# Designing a nanobody against a Fusobacterium exonuclease

Target, an exonuclease from Fusobacterium (possibly one domain of it): MKILYLDTETTGLTYRSTIIQLAAIVEIDGEIKETINLYCAPFPDSDISEEALSITKFTREEIFQFDSPQVVCQTFTQILGKYVDKYNKNDKFIVIGHNVKFDLDMLRNWAYRCNERFIASYIDFKNEFDTLAFTKCLKILGRLPQTENNKLETLCQAFQIPLENAHNALADTIAAKDLYHYLQNK

Starting nanobody, numbered sequentially like the target: QVQLVESGGGLVQAGGSLRLSCTASGRTFGIKDMAWFRQAPGKERDRVSAIDWDTGTTWYHDSVKGRFTISRDNAKNTVYLQMNSLKPEDTAVYYCAAVAEDEDDPPDVDVYWGQGTQVTVSS

All structures and binding outcomes here are predictions from modelled complexes, not measurements.

## CDR1 and CDR3

Would K32L, V99E and D108S together make the starting binder better?

Result: Probably not; predicted binding looks worse. In the starting design, the binder's Lys32 (CDR1) lies against the target's Phe118 and like-charged Arg117. In CDR3, Val99 rests on the target's Tyr87 and Phe118, and Asp108 forms a salt bridge with its Lys92. The variant cannot be placed reliably. A charge at 99, against aromatic rings, may be costly, but no mutation is isolated. The starting design remains the reference, the best so far.

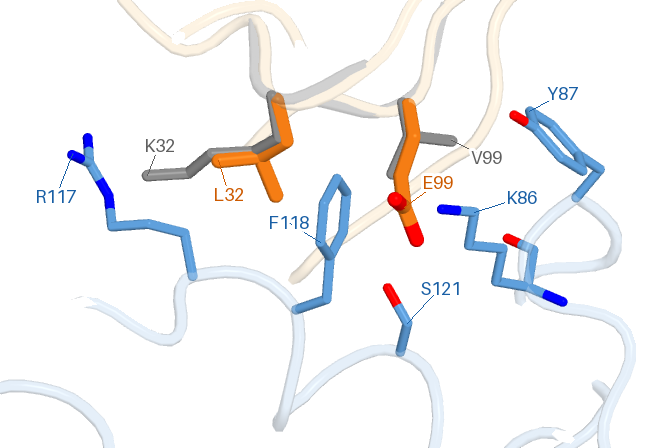
V99E and K32L, overlaid on the reference pose near target Tyr87, Arg117 and Phe118, with old side chains gray, new ones orange and target residues blue. Only one of the repeated predictions is pictured each time, with dashes for its possible hydrogen bonds; the description keeps to bonds found in a majority of the models.

Is the V109H variant's binding stronger or weaker?

Result: Weaker, by prediction. The binder's Val109, in CDR3, nestles against the target's Ala120 and Ser121. Histidine is larger and more polar, which may suit this spot poorly, though its position is uncertain.

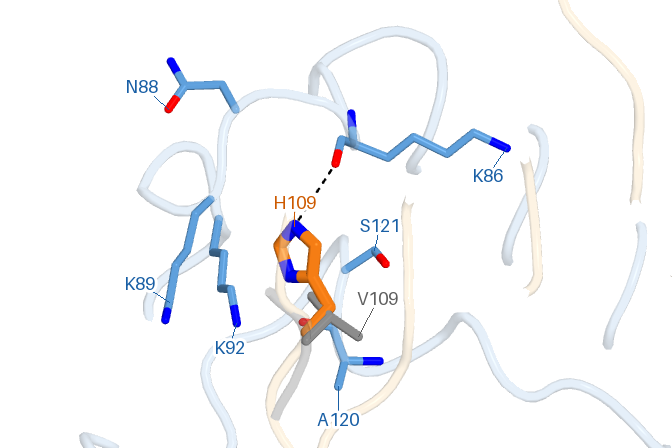
V109H near target Ala120 and Ser121.

Does V109E raise binding?

Result: It doesn't; it sharply lowers predicted binding. Again no dependable arrangement emerges. Glutamate pays a price for leaving water, so both substitutions suggest that the target's Ala120 and Ser121 prefer a compact, nonpolar neighbour.

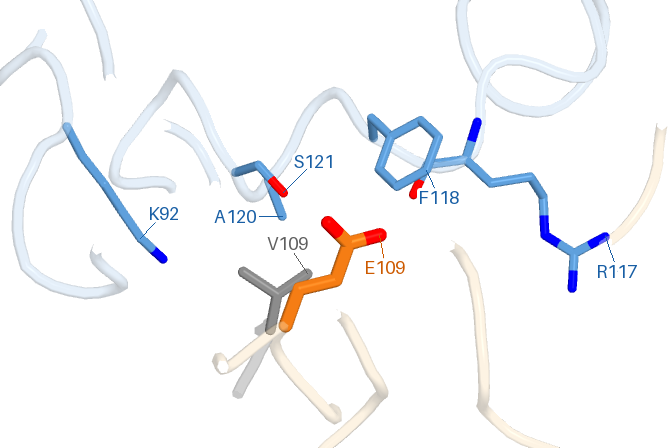
V109E, overlaid on the reference pose near target Ala120 and Ser121.

Do P106Y, P107G and V109Y reduce the binder's affinity for the target?

Result: Yes, predicted affinity falls steeply. The binder's Pro106 only grazes the target's Arg108 and Lys126, while Pro107's backbone hydrogen-bonds to that arginine. The variant has no trustworthy pose. Removing the prolines could loosen CDR3, and tyrosine could crowd position 109, but these effects cannot be separated.

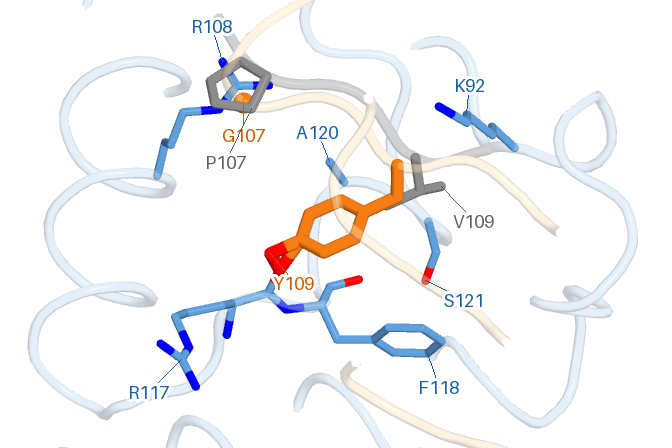
V109Y and P107G near target Arg108, Ala120 and Ser121.

What does P107F do to affinity for the target?

Result: It raises predicted affinity. The backbone hydrogen bond gives way to a ring seated among the target's Arg108, Ile119, Ala120 and Phe125. Covering this largely hydrophobic patch probably explains the gain. Elsewhere, the binder's Lys32 gains hydrogen bonds with the target's Arg117, and Asp52 gains a salt bridge to it. This variant becomes the reference.

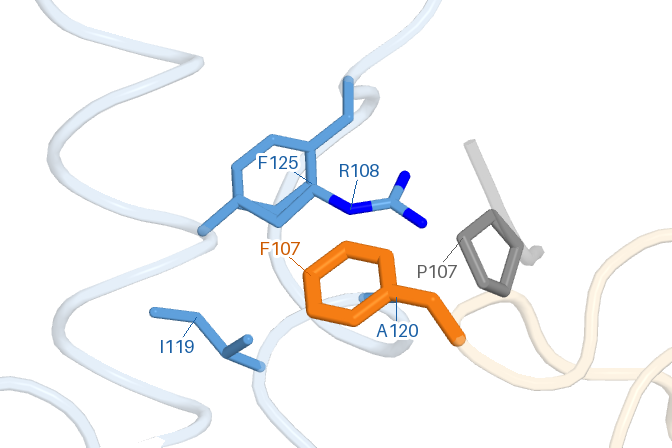
P107F with target Arg108, Ile119, Ala120 and Phe125.

Would D108Y hurt how this binder sticks?

Result: No, the prediction shows no real effect. The binder's Asp108 gives up salt bridges with the target's Lys92 and Lys126, and tyrosine leans on Phe125 and Lys126 instead. The new packing seems to offset the lost charge pairing. The reference keeps aspartate.

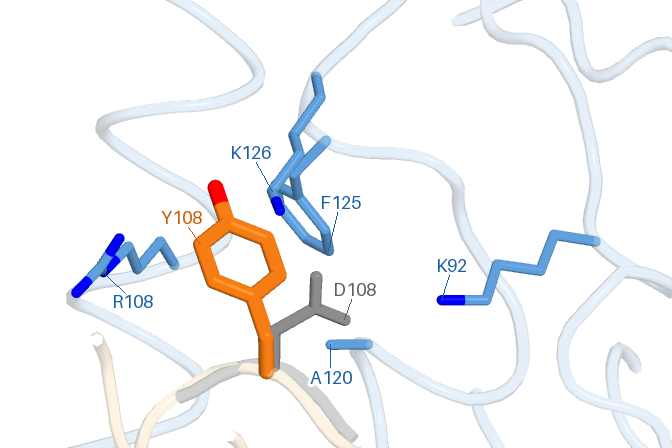
D108Y with target Lys92, Phe125 and Lys126.

## The binder's loops around target Tyr87, Arg117 and Lys126

Would V99L make the binder better?

Result: Probably not; it looks worse in the model. Leucine touches the target's Lys86, Tyr87 and Phe118, just as valine does. However, the binder's Lys32 loses its hydrogen bonds with Arg117, and Asp33 no longer rests against Tyr87. The longer side chain may be nudging CDR1 aside.

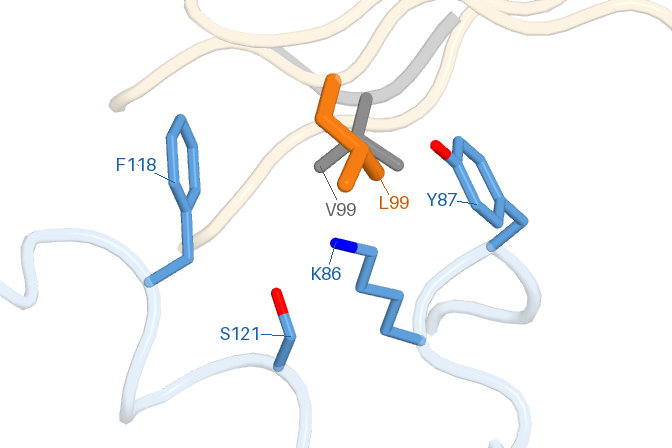
V99L with target Lys86, Tyr87 and Phe118.

With D54N, D108S and D110N, is binding stronger or weaker?

Result: Much weaker, as computed. These binder aspartates all form salt bridges: Asp54 (CDR2) with the target's Arg117, Asp108 with Lys92 and Lys126, and Asp110 with Lys89. Neither asparagine keeps a lasting contact, and serine only brushes the surface. The binder's Lys32 also lets go of Arg117, and new contacts elsewhere do not compensate. Removing so much negative charge from opposite a basic surface is the likely cause.

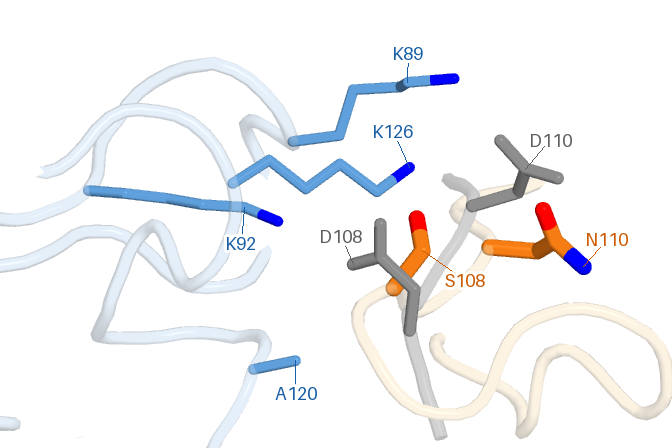
D108S and D110N with target Lys89, Lys92 and Lys126.

Do K32L, V99L and D108Y together raise binding?

Result: They do, according to the prediction. The binder's Leu32 lies on the target's Arg117 and Phe118, without lysine's hydrogen bonds or its repelling charge. Leu99 keeps valine's partners, and Tyr108 trades salt bridges for packing against Ala120 and Lys126. The binder's Ala97 now reaches Tyr87, while Asp33 loses its salt bridge to Lys86.

Alone, V99L hurts and D108Y is neutral. Leu99 may be easier to accommodate once position 32 no longer depends on hydrogen bonds, but K32L is never tested alone, so the gain belongs to the combination. All three mutations enter the reference.

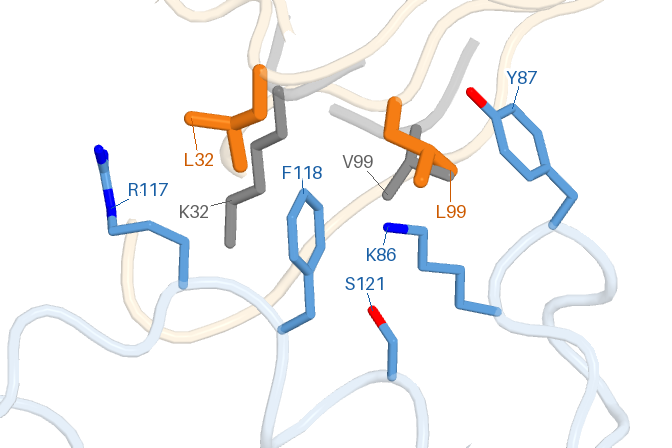
V99L and K32L with target Tyr87, Arg117 and Phe118.

Do L32D, L99K and Y108F reduce the binder's affinity?

Result: Yes, modelled affinity drops greatly. No reliable complex emerges. Charges replace the binder leucines that cover the target's Phe118, and Lys99 could also repel the target's Lys86. These seem likelier causes than losing the hydroxyl at 108, though the variant cannot distinguish them.

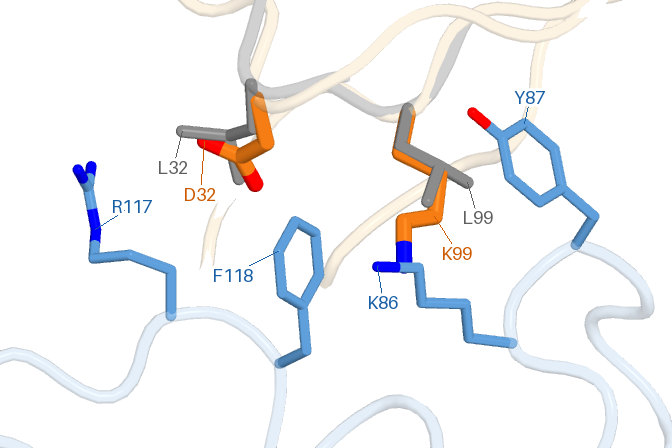
L99K and L32D, overlaid on the reference pose near target Lys86, Tyr87, Arg117 and Phe118.

What do L32N, Y108V and V111T do to affinity?

Result: They lower predicted affinity considerably. The binder's Asn32 keeps contact with the target's Phe118 but not Arg117, and Val108 scarcely reaches Ala120 and Lys126. In CDR3, Thr111 stays against Tyr87 and adds a hydrogen bond to its backbone. Meanwhile, the binder's Phe107 slips off Ile119 and Ala120, and Asp105 loses its salt bridge to the target's Arg108. These losses apparently outweigh the polar contacts gained.

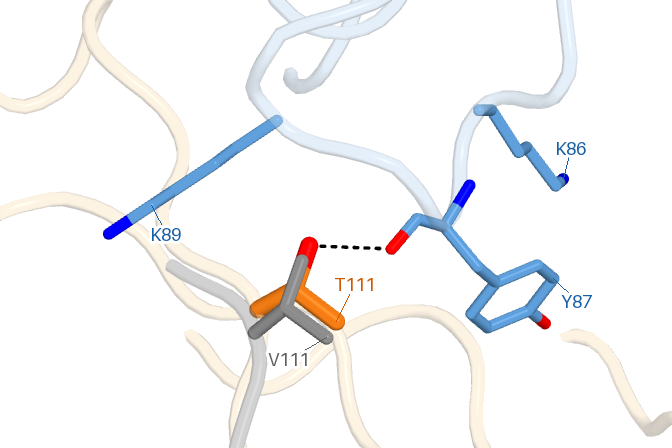
V111T with target Lys86, Tyr87 and Lys89.

## Binder contacts with target Phe125 and Tyr87

Would F107I hurt how this binder sticks?

Result: Yes, it is predicted to hurt badly. Isoleucine touches only the target's Arg108, leaving Ile119, Ala120 and Phe125 behind. Being hydrophobic is apparently not enough: like the original proline, isoleucine seems to lack the reach and breadth of the ring.

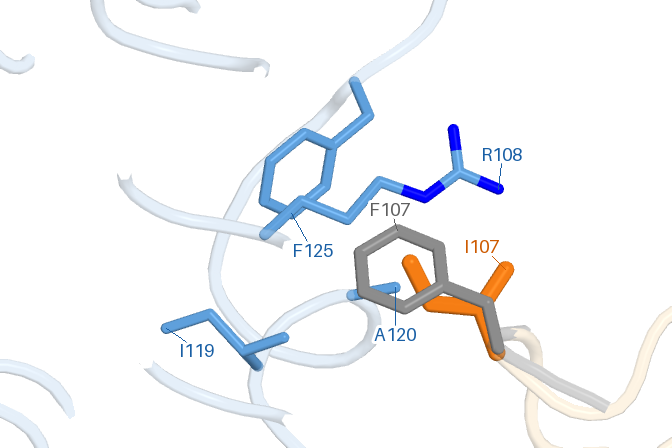
F107I with target Arg108, Ile119, Ala120 and Phe125.

Would D33N, D54A and V109A make the binder better?

Result: Probably not; the prediction looks far worse. In the reference, the binder's Asp33 (CDR1) hydrogen-bonds to the target's Tyr87, while Asp54 and Val109 make only glancing contacts around Arg117. The variant's placement is uncertain. Lost negative charge may matter, but those modest contacts do not explain so large a drop.

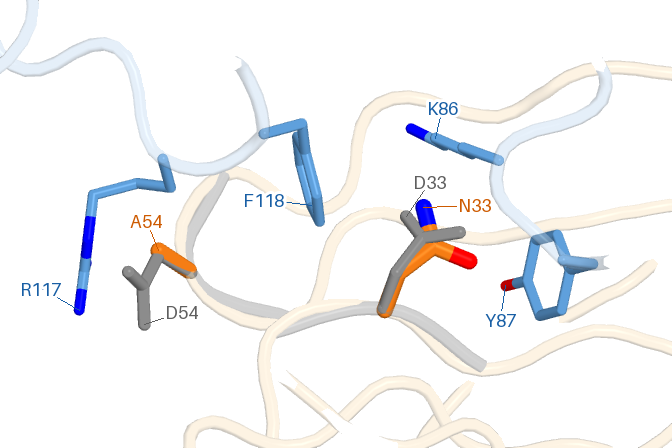
D33N and D54A, overlaid on the reference pose near target Tyr87 and Arg117.

Is the D33L variant's binding stronger or weaker?

Result: Neither; it is computed to be about equal. Leucine gives up the hydrogen bond to the target's Tyr87 but sits against both that ring and Phe118, apparently an even exchange. The reference keeps Asp33.

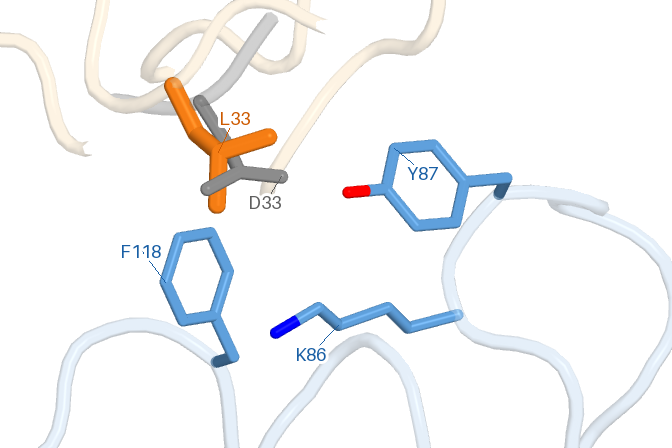
D33L with target Lys86, Tyr87 and Phe118.

Does A97V raise binding?

Result: It does, in the model. At the base of CDR3, the binder's Ala97 already touches the target's Tyr87, and valine's extra methyl groups probably make the fit snugger. The binder's framework residue Arg47 also returns to Tyr87, and Val111 regains contact with the target's Lys89. This variant becomes the reference.

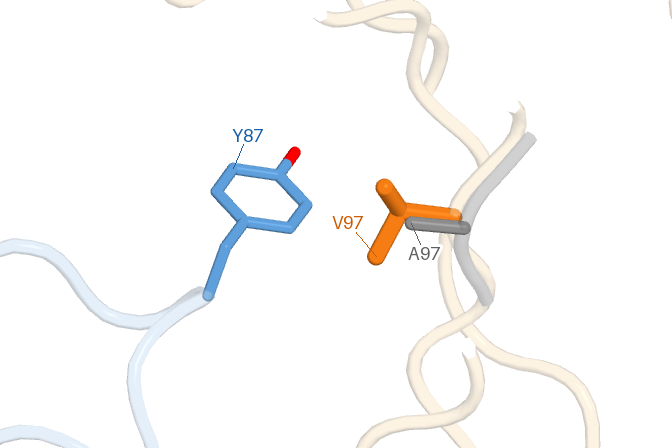
A97V with target Tyr87.

Does V111W reduce the binder's affinity?

Result: Yes, predicted affinity falls heavily. The binder's Val111 fits against the target's Tyr87 and Lys89. With tryptophan, the model finds no convincing arrangement, suggesting that there is too little room for so large a ring.

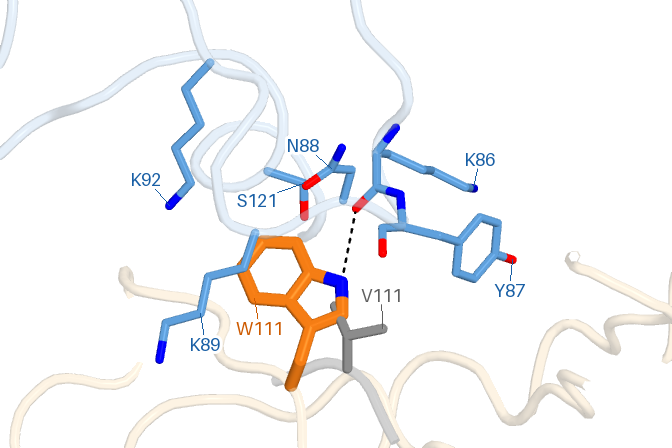
V111W with target Tyr87, Asn88 and Lys89.

## The whole interface

The best design carries K32L, A97V, V99L, P107F and D108Y. It is predicted to bind far better than the starting nanobody, with a confidently modelled interface.

Final sequence: QVQLVESGGGLVQAGGSLRLSCTASGRTFGILDMAWFRQAPGKERDRVSAIDWDTGTTWYHDSVKGRFTISRDNAKNTVYLQMNSLKPEDTAVYYCVALAEDEDDPFYVDVYWGQGTQVTVSS

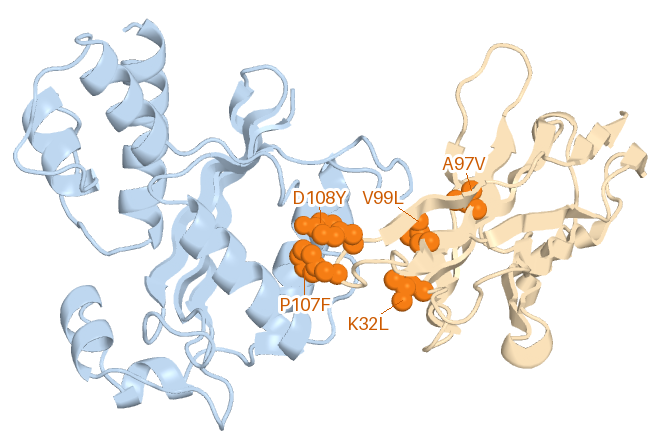
The final complex, with the target pale blue, the binder pale orange and the changed side chains as orange spheres.

The predictions favor a binder that covers two patches of this target. Around the target's Tyr87 and Phe118, they favor modest nonpolar side chains: Val97, Val111, and Leu99 together with Leu32, supported by Ala35, Phe37 and Arg47. Binder position 33 accepts either aspartate or leucine. On the patch formed by the target's Arg108, Ile119, Ala120 and Phe125, they favor phenylalanine at binder position 107. Beside it, position 108 can either pack with tyrosine or pair charges with aspartate.

Acidic binder residues suit the basic surroundings: in the final model, Asp33 pairs with the target's Lys86, Asp54 with Arg117 and Asp105 with Arg108. The predictions disfavor removing several aspartates at once, replacing the ring at 107 with isoleucine, putting histidine or glutamate at 109, and enlarging 111 to tryptophan. Charge at 99 also looks unwise, although it is only tested alongside other mutations.